# Reviewing minibinder edits against D,D-heptose 1,7-bisphosphate phosphatase

An arginine near the end of a helix stood out on this site, close to a glutamate and to a neighbouring helix bearing a leucine. The target was D,D-heptose 1,7-bisphosphate phosphatase from unclassified Lentisphaerota, possibly one domain of it, and the binder was a helical protein of 90 residues. No experiment supports the structures or outcomes described here; all were computed.

Target sequence: MSSAGRPCVFFDRDGIVNRAPESRYVTRWEDFHLNPEFVEALREVRDLGLPAVVVTNQKCVAVGIMTEDAVRAIHQRLMDVLRRDHAVELLDILFCPHGDDTCACRKPNPGMLLEAARRHGIDLAASWMIGDQPRDVEAGCRAGCRTILVAEGPDAAGADHHVQTLDELVKRLPGWLKPEGGG

Starting binder: QTKAERRRKAFRELKRELDSSSNPRRWRRIAYAALQIAYEAVVESGGDFKAFNKLFKLWDKARKEGDLKKRKRYIRKYVKGLAKLAEKLE

The two are predicted to dock like this:
Amino acid sequence: MSSAGRPCVFFDRDGIVNRAPESRYVTRWEDFHLNPEFVEALREVRDLGLPAVVVTNQKCVAVGIMTEDAVRAIHQRLMDVLRRDHAVELLDILFCPHGDDTCACRKPNPGMLLEAARRHGIDLAASWMIGDQPRDVEAGCRAGCRTILVAEGPDAAGADHHVQTLDELVKRLPGWLKPEGGG
Amino acid sequence: QTKAERRRKAFRELKRELDSSSNPRRWRRIAYAALQIAYEAVVESGGDFKAFNKLFKLWDKARKEGDLKKRKRYIRKYVKGLAKLAEKLE
């Protein structure tokens, strides 16, 4: 098996792909509000020839509000909408159904990134993790990814790049994903 | 060779490469390769992923360490700990 893999762009779901729920979970497709900026970012990733994967903590399963199958159904609908309505694709969506960190997958643990790499032959050292929480940056760092934080205010997480808004992410992302003088 | 034997060989090679390298970017890639091997071992065994928590804290310490000699020592401990974790699951 070759040690070389392909780069990938990893995205958090809530707050990046869709509007972050304030104090509740997204439990139905009707409550899943796709961010237009994410669609634009995903187009940039596609145009650079890179796959994209979503990784998300879904504690709603552990607390009994949703089944894993209900989460998969939302994610299948998301993939269908992206392909049908926006001509973009996700390679995969992985989620952690657990309520605590006894598993490998719940961010800031890197298990979903490691699993995506195992499934799809991804070179994590050539890959990016984009999220809006410190735990996303930490998961990316632990997995060996470059990291981008999308959050207002100062970057306390130590991401490789930091933008304040999704609009700024869309503008800067192509410049970061291209190989350029990084040594 | 069994999967366990291949893993042990891979960890020996990674440790040797780590010890012989003065390049921190190479140390980082070695650490990620070691993590991948240990992760696969835990997945195959159904093991307790809590065992990674101390190792991730050690990795976080290594990343923040500015003194390259200290950073390399932390990375060496990290890689050794990953190898031990994988070995216990055999």

That arginine was the target's R142. The binder faced the site mainly with helices 2 and 3 and the loop between them. Each mutant was built from the best design so far, called the baseline, and compared with it.

## 1. K84R

Set against the baseline, K84R was indistinguishable in predicted binding. Neither lysine nor arginine made lasting contact with the target from this position on binder helix 4, and the positive charge was conserved. The baseline stayed.

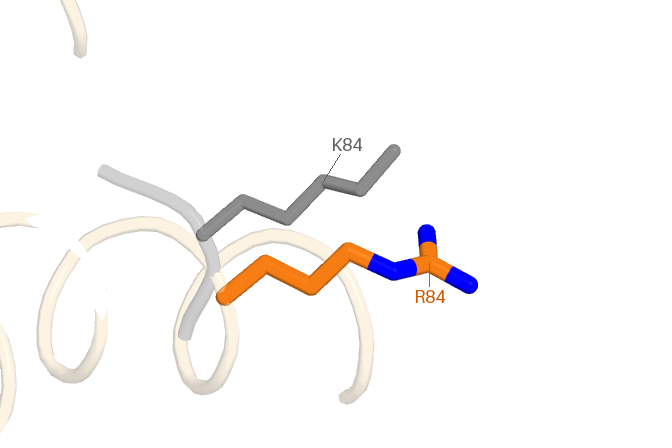
K84R, with no target residue close enough to draw; close-ups show the old side chain in gray, the new in orange and target residues in blue. Here and below, any dashes link polar atoms that lie close in one sampled model; the text counts only contacts that most of the models share.

## 2. D60L

With D60L, predicted binding went down. The aspartate on binder helix 3 had formed a salt bridge with the target's R142, despite lying near the like-charged E138. Leucine only grazed the target's E138 and C141, and binder Y39 also lost its contacts with target E115. The salt bridge was probably worth more than any relief from repulsion. The edit was dropped.

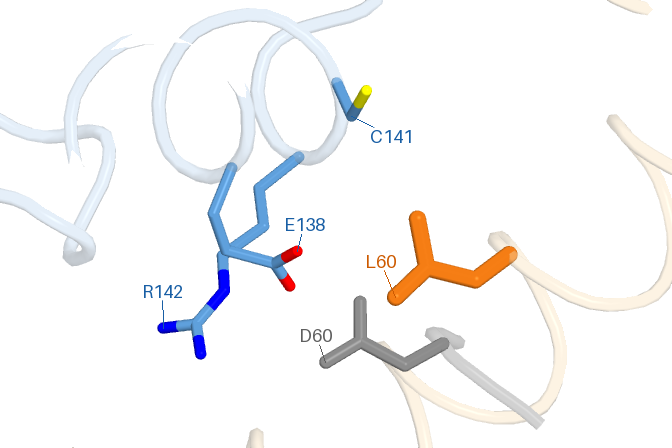
D60L beside target residues E138, C141 and R142.

## 3. D48S+F56E

Carrying D48S+F56E, the binder was predicted to bind far less readily. Its loop residue D48 had only brushed the target's T102, whereas F56 on helix 3 had rested against the target's P110 and R142. The mutant could not be placed reliably. Putting a charge against proline may have been costly, but the edits were not tested separately. Both were discarded.

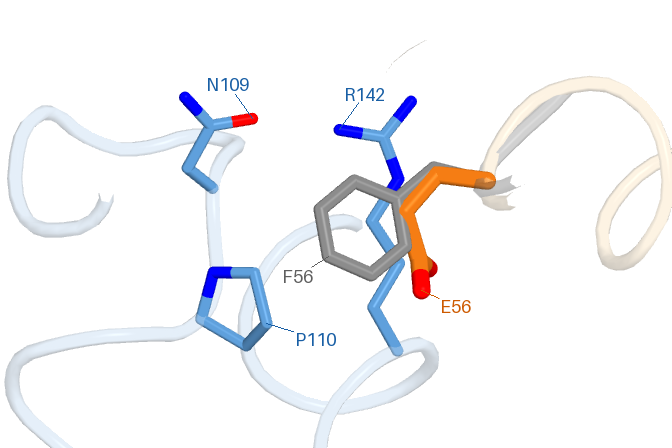
F56E near target N109, P110 and R142, with the mutant laid onto the baseline's pose.

## 4. Y32F

Y32F was expected to bind more strongly than the baseline. On binder helix 2, both rings lay against the target's A143 and G144, so the edit simply removed a hydroxyl. A wholly nonpolar ring may have suited these small residues better. Binder N53 also gained a hydrogen bond to the backbone of target D101. Y32F entered the baseline.

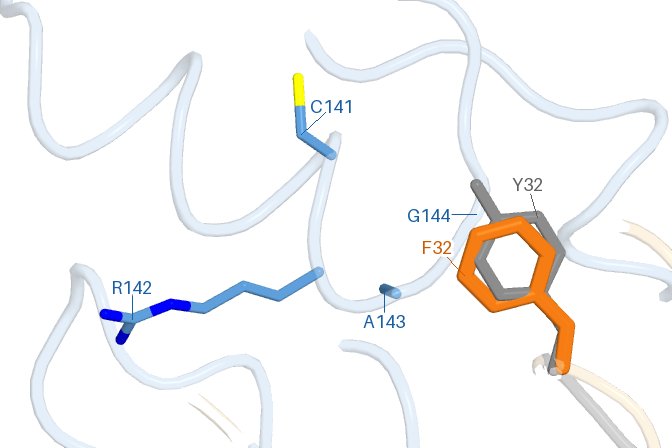
Y32F beside target C141, R142, A143 and G144.

## 5. Y39L

Against the new baseline, Y39L was far inferior in modelled binding. The tyrosine on binder helix 2 had covered the target's L114 and E115 and hydrogen-bonded to E115. Leucine, shorter and without a hydroxyl, retained only L114.

The pose shifted: binder F32, L35 and K50 lost contact with target A143, L114 and T102 respectively, while binder F49 reached L114 and R63 bonded to the backbone of target A157. The tyrosine appeared to help position the whole binder, and it was kept.

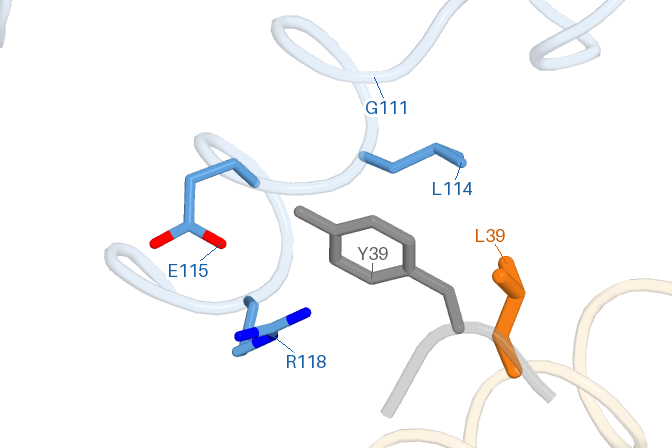
Y39L among target G111, L114, E115 and R118.

## 6. Y39V+W59M

Predicted binding fell steeply with Y39V+W59M. The edits replaced the tyrosine that met the target's L114 and E115, along with a helix 3 tryptophan that leaned on the target's R142. No dependable pose emerged. Valine lacks both the reach and the hydroxyl of tyrosine, which fitted the Y39L result, though W59M could have contributed. Neither edit was retained.

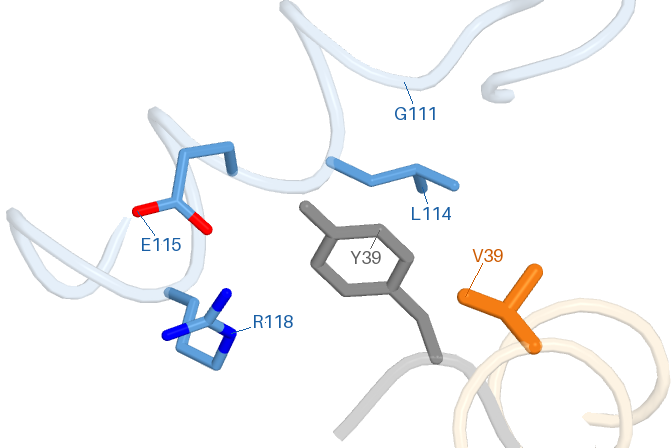
Y39V among target G111, L114, E115 and R118.

## 7. F49E+D60Q

With F49E+D60Q, the binder was modelled as binding much less readily. The loop phenylalanine had sat against the target's A104, which glutamate hardly reached. Glutamine at binder position 60 hydrogen-bonded to the target's E138 but gave up the salt bridge to R142. Binder K50 picked up target C103, while N53 lost its bond to the target's D101 backbone. Either lost nonpolar contact or lost charge pairing could have been responsible, and the baseline stood.

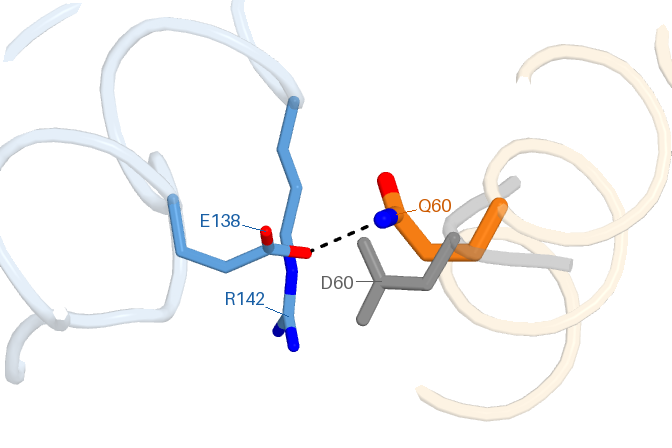
D60Q beside target E138 and R142.

## 8. Y39R

Y39R was expected to bind far more weakly than the baseline. Arginine might in principle have paired with the target's E115, but the complex could not be modelled with confidence. Like leucine and valine, it presumably failed to reproduce a flat ring over target L114 with a hydroxyl placed for E115. The nearby target R118 may also have repelled it. Tyrosine stayed.

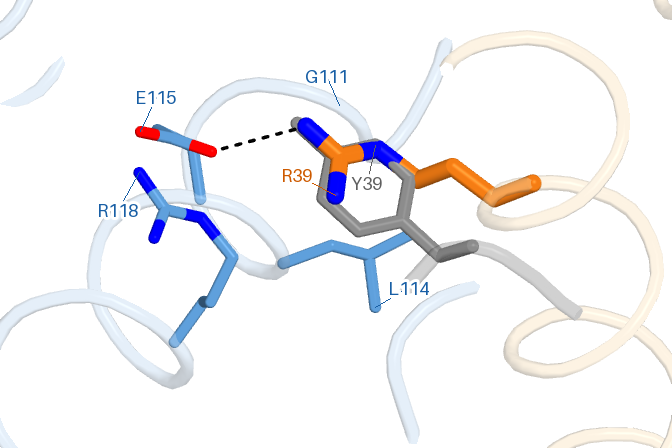
Y39R among target G111, L114, E115 and R118.

## 9. A33K

A33K could not be told apart from the baseline in predicted binding. Although next to F32 on binder helix 2, this position made no persistent target contact as alanine or lysine, so the added charge apparently had no partner. It was not adopted.

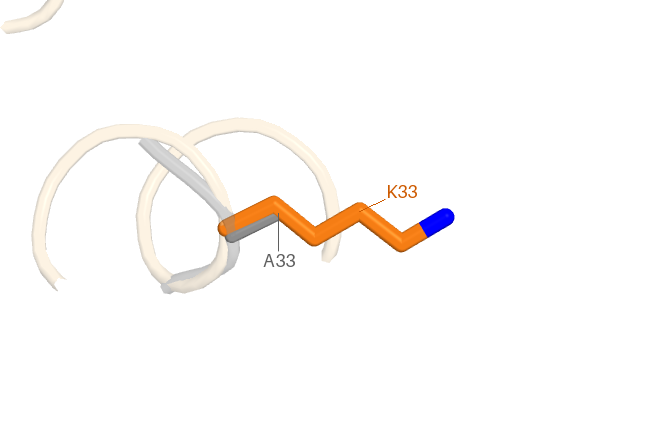
A33K, with no target residue near enough to draw.

## 10. E40A+F56L

Computed binding went up with E40A+F56L. On binder helix 2, E40 had lain against the target's R118, which alanine only skimmed. On helix 3, F56 had spanned the target's N109, P110 and R142, whereas leucine kept just P110.

Meanwhile binder F52 reached target L114 and N53 gained a hydrogen bond to the backbone of target C103, although binder K50 left T102. Smaller side chains may have let the helices settle better, but neither edit could be credited alone. Both joined the baseline.

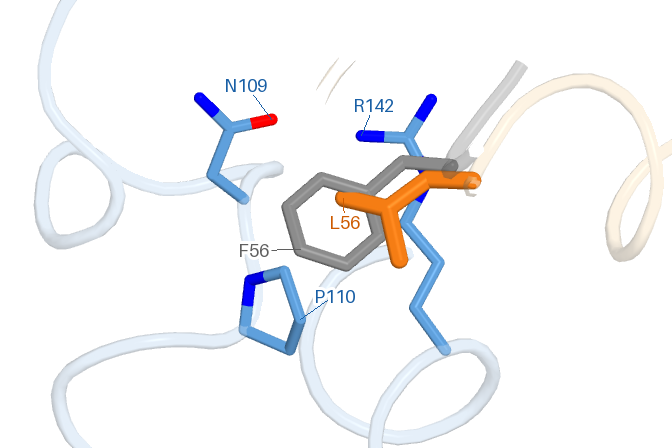
F56L beside target N109, P110 and R142.

## 11. R63A

Bearing R63A, the binder was predicted to bind much as before. The arginine on helix 3 had touched the target's C141, and alanine made no lasting contact. Binder K57 also came near the like-charged target R142. The C141 contact seemed dispensable, but with no gain the baseline kept R63.

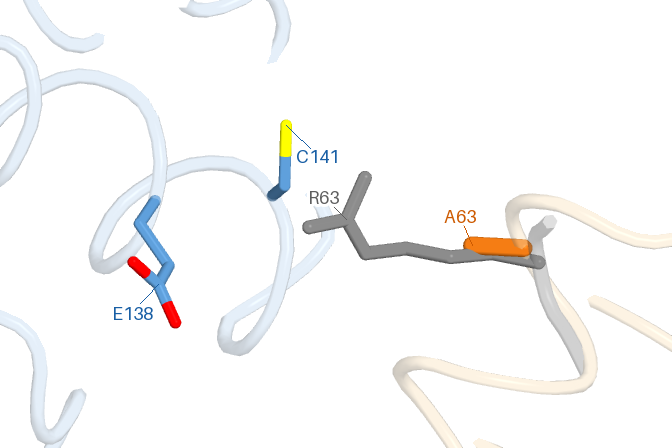
R63A near target E138 and C141.

## 12. W59G

W59G was expected to show stronger binding than the baseline. The tryptophan on binder helix 3 had pressed against the target's R142 and hydrogen-bonded to the backbone of C141. Glycine did neither, and binder R63 now approached the like-charged R142. These contacts did not explain the gain, especially as glycine tends to destabilize helices; relief of crowding was one possibility. W59G was carried forward.

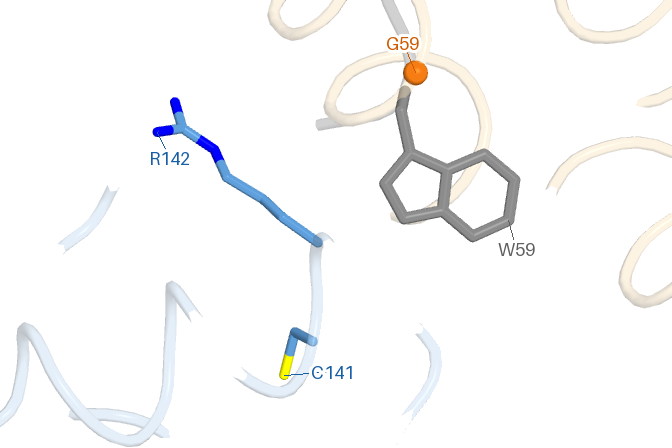
W59G beside target C141 and R142.

## 13. K64R

Compared with that baseline, K64R was about equal in predicted binding. Lysine on binder helix 3 had no regular target partner, while arginine formed a salt bridge with the target's E138. An exposed ion pair competes with water, which may be why this one added so little. The edit was left out.

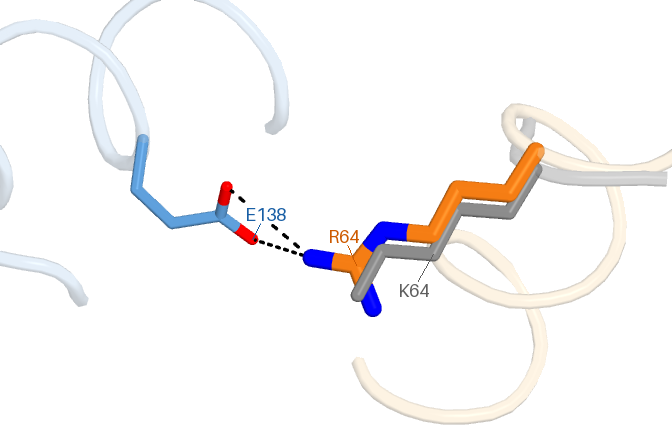
K64R near target E138.

## 14. R29G

With R29G, modelled binding stayed put. The arginine on binder helix 2 had made only glancing contact with the target's loop residues D123 and A125, and glycine lost even that. This edge of the interface seemed to contribute little. The baseline was unchanged.

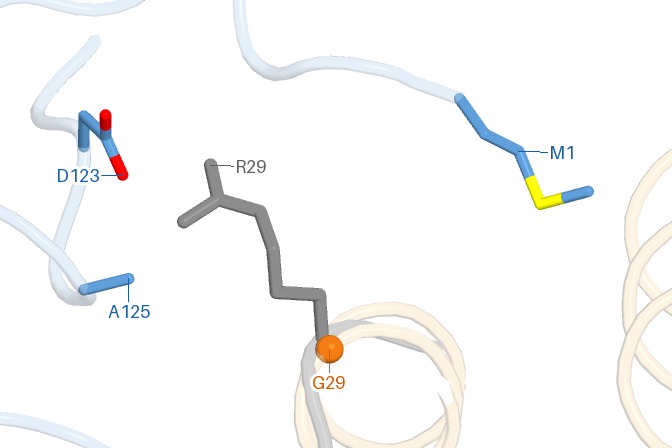
R29G with target M1, D123 and A125.

## 15. L35N+N53G

Given L35N+N53G, the binder was predicted to bind far less readily. At position 35 on helix 2, asparagine still met the target's L114, but offered it a polar amide in place of a hydrocarbon. On helix 3, N53 had hydrogen-bonded to the target's backbone at D101, T102 and C103, and glycine lost all of this. Binder Y39 also lost contact with target R118. Either edit could plausibly have done the damage, and both were rejected.

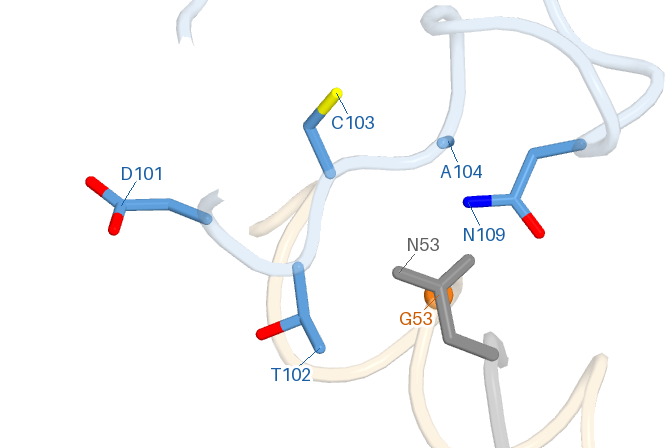
N53G beside target D101, T102, C103, A104 and N109.

## 16. K77E

K77E was expected to bind on a par with the baseline. This charge reversal lay on binder helix 4, where neither side chain engaged the target. Binder Y39 lost a hydrogen bond to the backbone of target G111, with no evident cost. The edit was not kept.

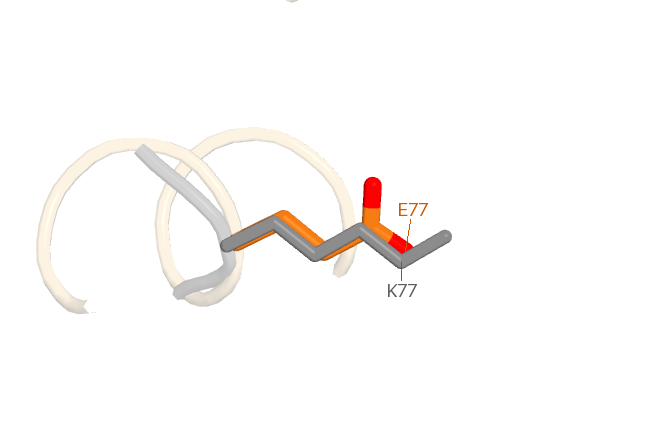
K77E, with no target residue close enough to show.

## 17. A33K

Set against the current baseline, A33K was again indistinguishable in predicted binding. Even with the intervening edits, neither side chain at this helix 2 position held a target contact. Alanine remained.

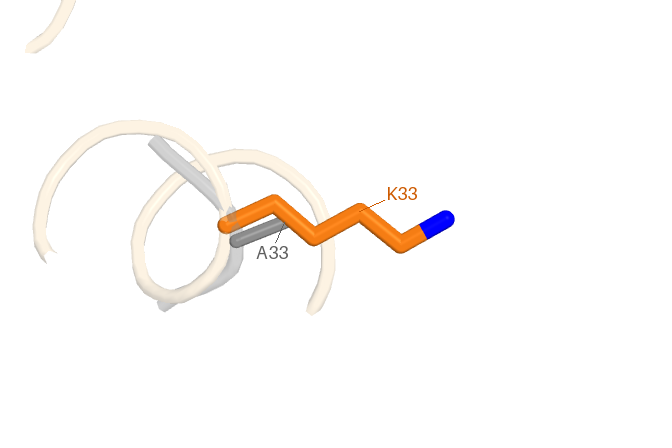
A33K, with no target residue in drawing range.

## The resulting design

The best design carried Y32F+E40A+F56L+W59G. Its predicted binding was far better than that of the starting binder, and its interface was modelled with confidence.

Final binder: QTKAERRRKAFRELKRELDSSSNPRRWRRIAFAALQIAYAAVVESGGDFKAFNKLLKLGDKARKEGDLKKRKRYIRKYVKGLAKLAEKLE

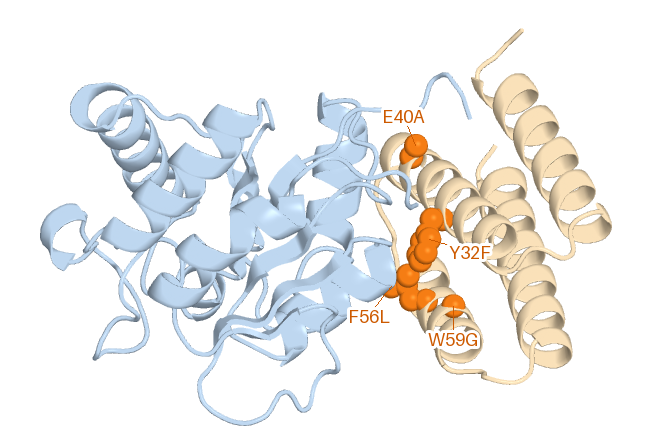
The final complex, with the target in pale blue, the binder in pale orange and the side chains that differ from the start as orange spheres.

## What the predictions favored

The clearest preference was for tyrosine at binder position 39, lying across the target's L114, E115 and R118 and hydrogen-bonding to E115. Every mutant that replaced it fared far worse. Around it, the best design placed nonpolar binder side chains: L35 and F52 against target L114, F49 against A104, and L56 against N109 and P110. At binder position 32, phenylalanine was preferred to tyrosine over target A143 and G144.

Among polar contacts, the predictions favored an acidic side chain at binder position 60 to pair with the target's R142. They were also consistent with keeping binder N53 for the backbone of the target's D101–C103 loop, although it was only replaced together with L35.

The changes to avoid were neutralizing D60, replacing Y39 and, on the evidence of paired edits only, making binder positions 35, 49 or 56 polar. Extra bulk or contacts were no guarantee of better predicted binding: glycine beat tryptophan at binder position 59, and edits at 29, 33, 63, 64, 77 and 84 made little difference.